# Editing a minibinder against Ribonuclease P protein component 1

The target is Ribonuclease P protein component 1, from Thermoproteota.

Target sequence: MERNRHNILFHELIGLDVTILSHSDPHLIGVSGRIVDETMNTLRILLNNGRILTVFKRYGLFETTLPGNTKMVIDGSQILGRPEDRLKRLKSSKI

Starting binder sequence: SERRERAKVMREVARRLAERYGDEEVRARIHRKVALKLLEVSMEEVRKNPAALAERLEREALAQ

Folding the sequences together gives this model.
């Protein structure tokens, strides 16, 4: 399923290109790369130079570009947990 | 690039917050508000005086 603004918060995030707009670790500010792995609390981001950074979700504000050249801002606190767990929370709230 | 120019503003804000707040969550919350405000600022204004912009956006983020 294509990632869009309606499903991004519970979709698997691997493959997204992101820029870190804000983070508690100032060395991460402005860093761009592709998400290559995700845990409950972290993202692993592959940089253009081949390095992989482990970035805490909770403290970050991330920008990604969706299909159609639409930019979206993701609050890291909204994507805590793994995709399957986020999806379960959404399904349980539908009645 | 626009990303690098915005990042310079945001790193200045982070430096300023580190001087005033010891609590990482407090700094992160304020810095995040500044980042959202910065997205609405034209690149002309970002380029004109980044340090003054950092100070202004921090002040606005701290306002009630």
């Amino acid at each position: 399923m294509e990632r869009n603004r309606h499903n991004i918060l519970f979709h698997e995030l691997i493959g997204l290109d992101v820029t870190i707009l804000s983070h508690s670790d100032p060395h991460l500010i402005g860093v761009s790369g592709r998400i290559v792995d995700e845990t409950m609390n972290t993202l692993r981001i592959l940089l253009n130079n081949g390095r992989i950074l482990t970035v805490f979700k909770r403290y970050g504000l991330f920008e990604t570009t969706l299909p159609g050249n639409t930019k979206m801002v993701i609050d890291g606190s909204q994507i805590l947990g793994r995709p399957e767990d986020r999806l379960k929370r959404l399904k349980s709230s539908k009645i | 690039s626009e990303r690098r120019e915005r990042a310079k503003v945001m790193r200045e804000v982070a430096r300023r917050l580190a001087e005033r707040y010891g609590d990482e969550e407090v700094r992160a919350r304020i810095h995040r508000k500044v980042a959202l405000k910065l997205l609405e600022v034209s690149m002309e204004e970002v380029r004109k005086n980044p340090a003054a912009l950092a100070e202004r956006l921090e002040r606005e983020a701290l306002a009630q």

All structures and outcomes described here are computed predictions, unverified by measurement.

## Around target D75, T19 and S24

Does E24T/R32E weaken or strengthen binding to the target?

Prediction: It greatly weakens binding relative to the starting design, which serves as the baseline. On binder helix 2, E24 hydrogen-bonds to target S24, while R32 lies against target L61 and forms a salt bridge with target D75. The mutant has no reliably modelled position. An acid facing D75 is plausibly repelled, though either edit could be responsible.

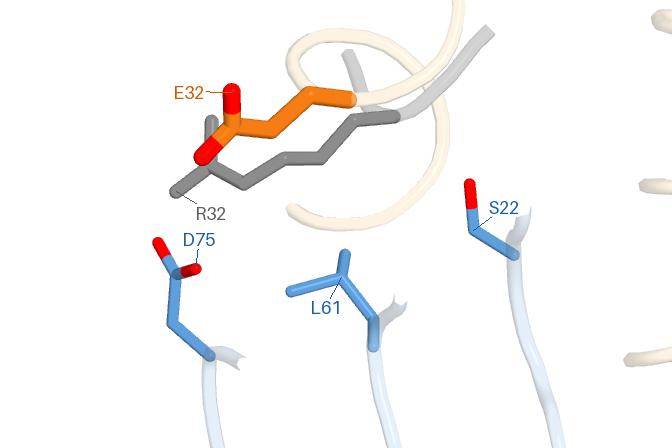
R32E beside target S22, L61 and D75, with the old side chain gray, the new one orange and target residues blue. These views use one predicted model apiece and draw its polar contacts as dashes; some don't hold up in repeat predictions, and the text doesn't count them.

Following R3P/A28S, how does the binder compare with the baseline?

Prediction: It binds far better. On helix 1, proline gives up arginine's hydrogen bond to target T19 but rests against both T19 and target E63. Binder S28 touches target S24 as alanine does, while binder E24 loses its hold there. Proline is often tolerated in a helix's first turn and may fit this strand surface neatly, but neither edit is tested alone. This mutant becomes the baseline.

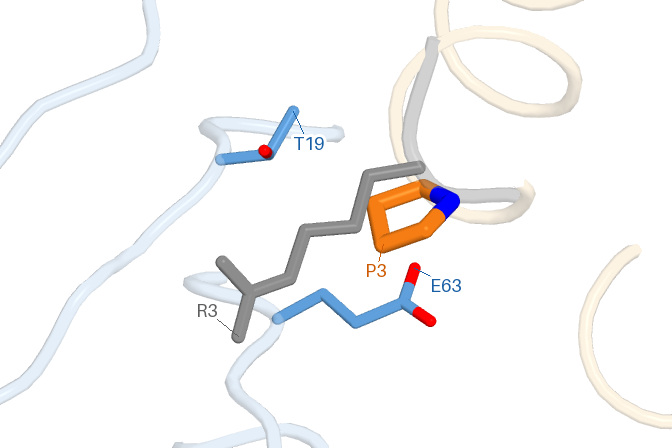
R3P beside target T19 and E63, with the old binder laid onto the new pose.

Should I expect R11H/S28I to boost binding?

Prediction: No, expect a decline. Binder H11 keeps arginine's contact with target I29 and adds a hydrogen bond to its backbone. Binder I28 meets target S24 just as serine does. The contacts do not explain the loss, and neither edit is kept.

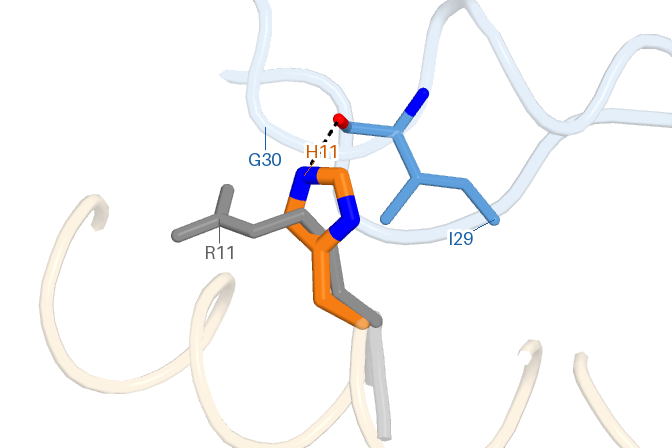
R11H beside target I29 and G30.

## The middle of helix 2 and the neighbouring helix 1

What is the binding outcome of E2Q/A35E?

Prediction: Severely impaired binding. Binder E2 has no lasting contact with the target, and binder A35 only grazes target S22 and L61. The mutant cannot be placed with confidence. Glutamate may be too large and too charged for the space beside L61, although the edit at position 2 could contribute.

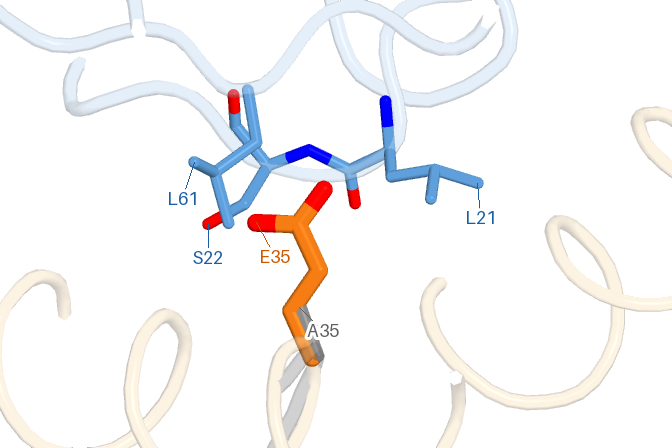
A35E near target L21, S22 and L61, with the mutant laid onto the earlier design's pose.

How would you characterise the impact of R11K/A35E on the bound state?

Prediction: The bound state is strongly destabilised. In the baseline, binder R11 leans on target I29 and binder A35 sits close to target S22 and L61. Again the mutant has no dependable arrangement. Lysine preserves the positive charge, so suspicion falls on A35E, the edit shared with the previous mutant.

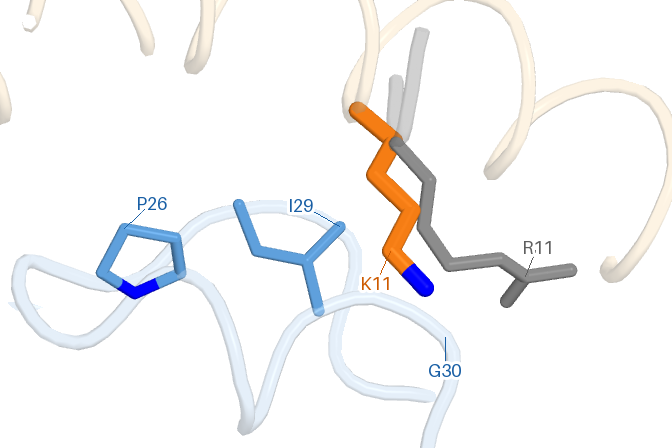
R11K beside target P26, I29 and G30.

Does E2L/R6A weaken or strengthen binding?

Prediction: It weakens binding greatly. Binder L2 reaches target L21 and G30, which glutamate does not, but alanine at binder position 6 removes the salt bridge to target E63. The binder shifts: its E24 regains target S24, its P3 leaves target T19 and E63, and its L39 leaves target V73. The charge pair may help hold helix 1 in place.

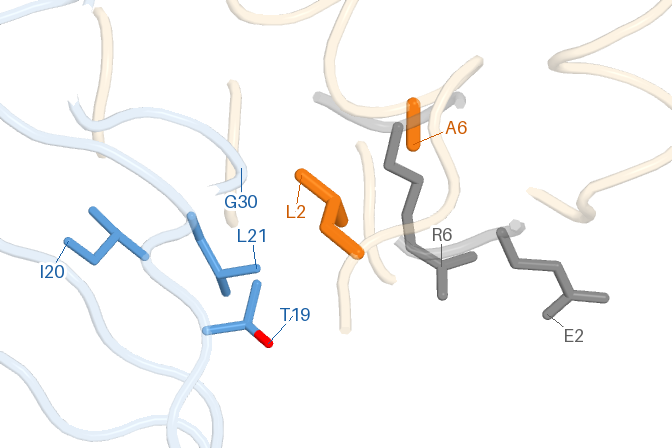
E2L/R6A near target T19, I20, L21 and G30, with the old binder laid onto the new pose.

Following R4K/H31N, how does binding compare with the baseline?

Prediction: The mutant binds worse. Binder H31 hydrogen-bonds to target S22 and nestles against S22 and I29. Asparagine makes backbone-mediated hydrogen bonds with target S22 and H23 but loses that packing, while binder K4 drops arginine's faint contacts with target S32 and N48. The binder moves, gaining some contacts but losing those of its P3 and R6. Hydrogen bonds may be a poor substitute for the ring's fit.

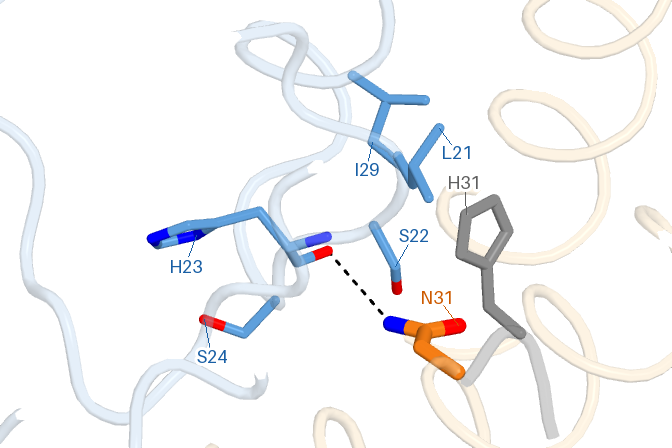
H31N beside target S22, H23 and I29.

Should I expect A14K/E24A to boost binding?

Prediction: No, expect a steep decline. Where alanine only brushes target I29, binder K14 contacts target P26 and I29 and hydrogen-bonds to the backbone of target H23. Binder A24 loses a marginal contact with target S24. Meanwhile binder S28, H31 and L36 lose their packing against target S24, I29 and L61, respectively. The longer side chain may gain its contacts at helix 2's expense.

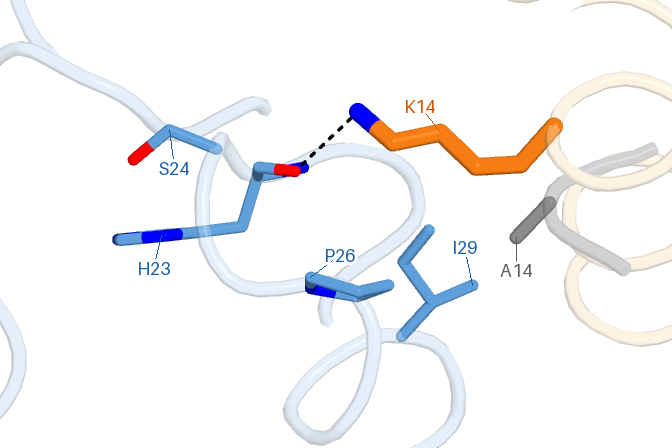
A14K beside target H23, S24, P26 and I29.

What binding outcome follows from H31L/A35D?

Prediction: Heavily impaired binding, with no trustworthy placement on the target. Leucine cannot supply a side-chain hydrogen bond to target S22 as histidine can, and aspartate puts a charge where binder A35 approaches the nonpolar target L61. Either could unseat helix 2. The baseline remains R3P/A28S.

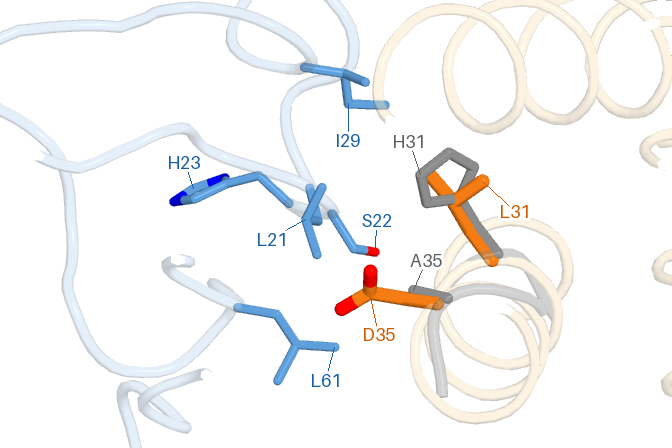
H31L/A35D near target S22, I29 and L61, with the mutant laid onto the earlier design's pose.

## Helix 1 over target L21 and I29

How does R6S/R11M affect the bound state?

Prediction: The bound state is greatly destabilised. Binder M11 keeps arginine's contact with target I29 and adds target G30. Binder S6, however, only skims target L21 and E63, and the salt bridge is gone. As with R6A, the missing charge pair is a likely cause, though it is not isolated.

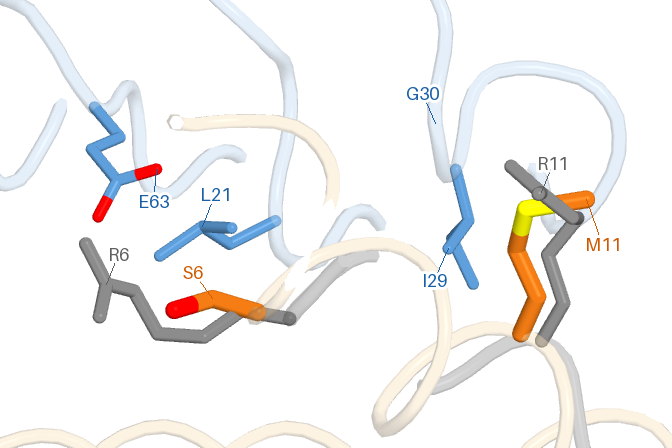
R6S/R11M beside target L21, I29, G30 and E63.

Does P3R/R11N weaken or strengthen binding?

Prediction: It weakens binding sharply. Restored to arginine, binder position 3 touches target T19 and S32 instead of T19 and E63. The shorter N11 scarcely reaches target P26 and I29. Binder A35 gains target L21, while binder S28 loses target S24. This fits a preference for proline at 3, but reduced packing at 11 could also account for it.

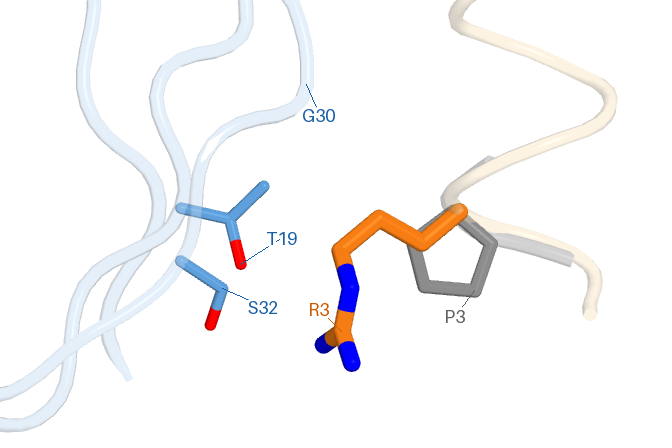
P3R near target T19, G30 and S32, with the old binder laid onto the new pose.

With P3H/A7I, how does the binder compare with the baseline?

Prediction: It binds worse. Binder I7 presses against target T19, L21, I29 and G30, all of which alanine merely grazes. Binder H3 keeps target T19 but loses proline's contact with target E63. Either the added packing fails to make up for proline, or the branched side chain crowds the surface.

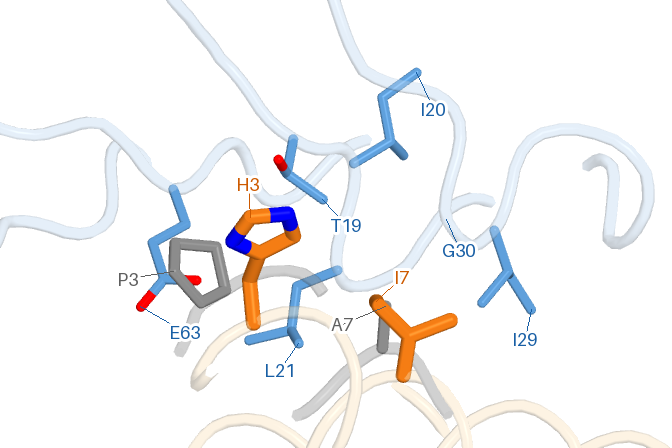
P3H/A7I beside target T19, L21, I29, G30 and E63.

Should I expect M10L/A14Y to boost binding?

Prediction: No, expect a large decline. In the baseline, binder M10 rests on target L21 and binder A14 lightly touches target I29. The mutant's position is too uncertain to assign contacts. Tyrosine may be too bulky here, or branched leucine may fit less well than flexible methionine.

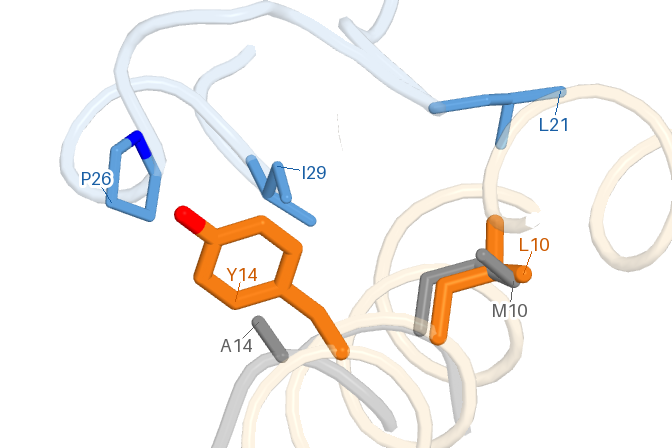
M10L/A14Y beside target L21, P26 and I29.

How would you describe the binding outcome of M10F/R11S?

Prediction: Greatly impaired binding. Binder F10 extends beyond methionine's partner, target L21, to target S22 and L61, and binder S11 still meets target I29. Binder R4, A7 and A35 also gain contacts. Yet binder H31 no longer lies against target S22 and I29, and binder S28 leaves target S24. The phenyl ring may disturb the seating of helix 2.

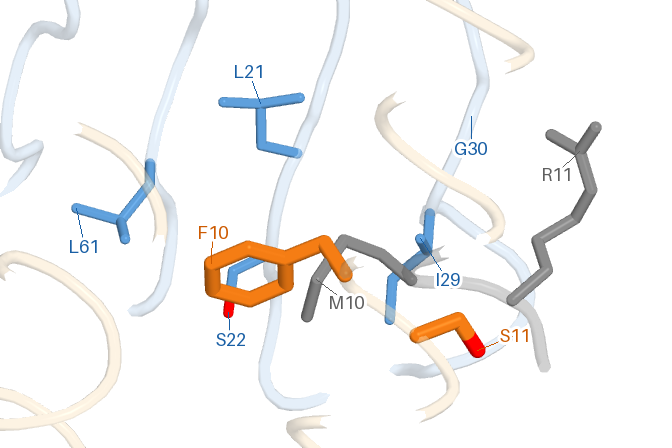
M10F/R11S beside target L21, S22, I29 and L61.

What is the impact of M10R/E24L on the bound state?

Prediction: The bound state is strongly destabilised. Binder R10 retains contact with target L21, and binder L24 sits more firmly against target S24 than glutamate does. The binder shifts, picking up contacts elsewhere but losing its P3 packing and the salt bridge from its R6 to target E63. A charged side chain may suit the nonpolar L21 poorly. The baseline is unchanged.

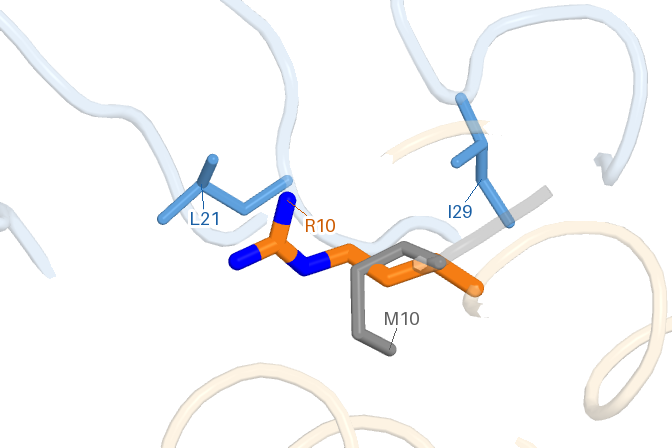
M10R beside target L21 and I29.

## Beside target E63, K71 and V73

Does A35S/L39R weaken or strengthen binding?

Prediction: It weakens binding greatly, and no reliable complex emerges. Arginine replaces the nonpolar binder L39, which rests on target V73, and brings positive charge near target K71. Serine adds a polar group where binder A35 approaches target S22 and L61. Either change could be costly to bury.

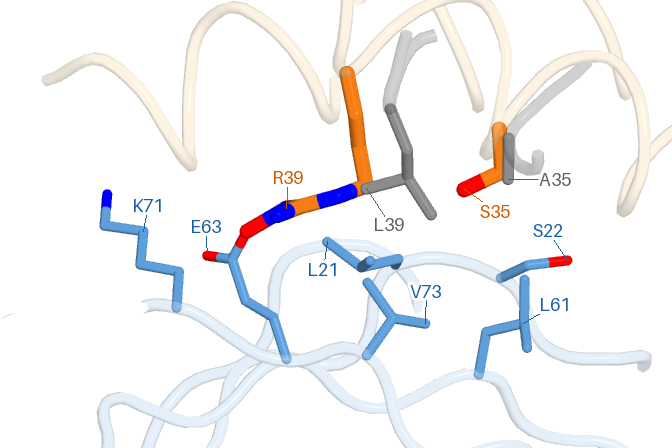
A35S/L39R beside target S22, L61, K71 and V73.

Following E24R/L39Q, how does the binder compare with the baseline?

Prediction: It binds worse. Binder position 24 remains only loosely in touch with target S24. Binder Q39 keeps leucine's contact with target V73 and hydrogen-bonds to target K71 through both backbone and side chain. Those bonds may not repay the cost of drawing a polar amide out of water, though the charge reversal at 24 could matter too.

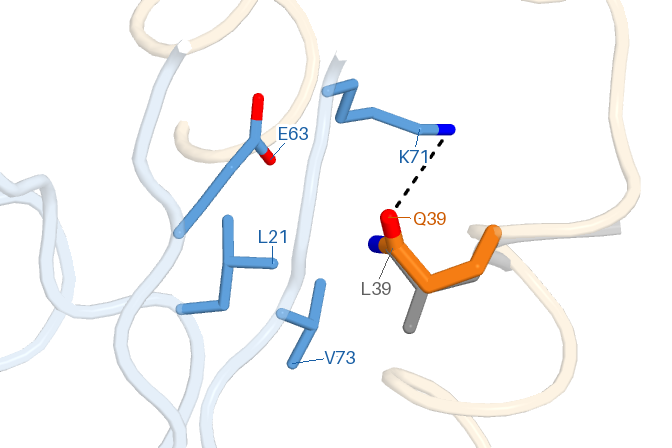
L39Q beside target L21, E63, K71 and V73.

Should I expect R4A/R6N to boost binding?

Prediction: No, expect a decline. Binder N6 replaces the salt bridge to target E63 with a hydrogen bond. Binder A4 loses slight contacts with target S32 and N48, and binder A35 gains target L21. The decline is smaller than for the mutants carrying R6A or R6S, suggesting that a neutral hydrogen bond partly stands in for the charge pair, although the accompanying edits differ.

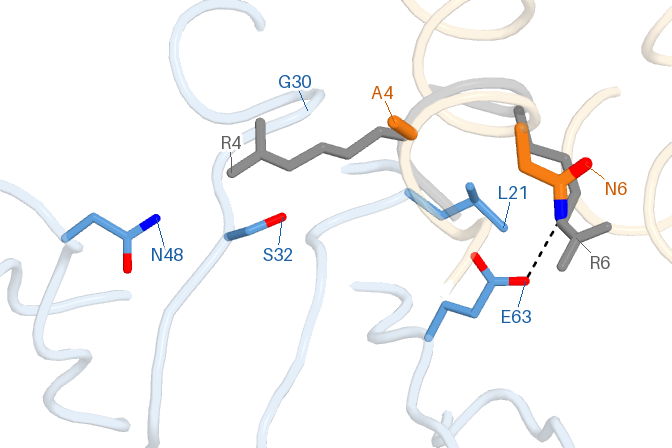
R4A/R6N beside target S32, N48 and E63.

What is the binding outcome of K37L/L39F?

Prediction: Improved binding. Where leucine meets only target V73, binder F39 lies against target E63, K71, M72 and V73, and its backbone hydrogen-bonds to K71. Binder position 37 makes no lasting target contact before or after. The broad ring plausibly covers these strands better, but K37L could help indirectly, and the two are not separated. Both edits join the baseline.

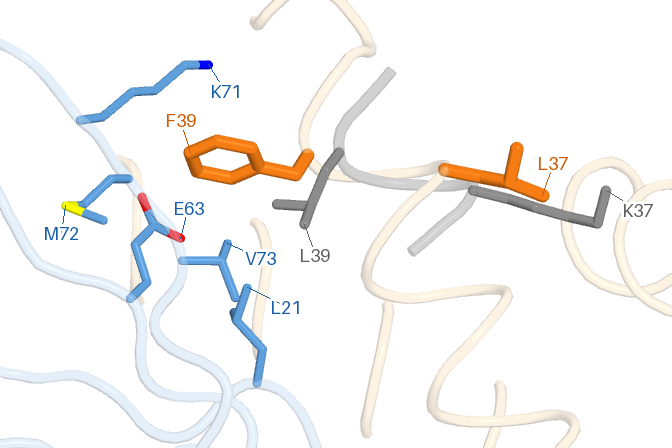
K37L/L39F, with target L21, E63, K71, M72 and V73.

## The whole interface

The best design overall carries R3P/A28S/K37L/L39F. It is predicted to bind far better than the starting design, with a confidently modelled interface.

Final binder sequence: SEPRERAKVMREVARRLAERYGDEEVRSRIHRKVALLLFEVSMEEVRKNPAALAERLEREALAQ

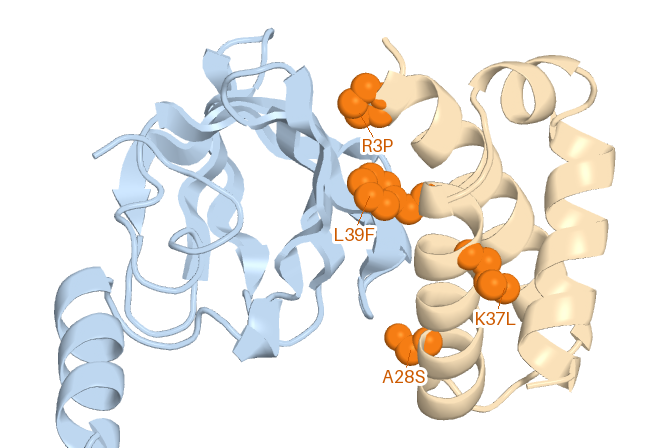
The final complex, with the target pale blue, the binder pale orange and side chains that differ from the start as orange spheres.

On binder helix 1, the predictions favor proline at 3 against target T19 and E63, arginine at 6 paired with target E63, methionine at 10 on target L21, and arginine at 11 along target I29. Every mutant that replaces binder R6 fares worse, even though it ends up near the like charge of target K71.

On binder helix 2, they favor histidine at 31, which both hydrogen-bonds to target S22 and fits against S22 and I29, and arginine at 32, which spans target L61 and D75. Leucine at 36 adds nonpolar contact with target L61, and an aromatic ring at 39 suits the patch around target K71 and V73.

The predictions argue against acidic or polar residues at binder position 35, long side chains at 14, polar or charged ones at 39, and the loss of either salt bridge. Since all edits come in pairs, these preferences are inferences. Extra contacts alone are a poor guide: the modelled interface favors additions that leave binder P3, R6 and H31 seated on the target.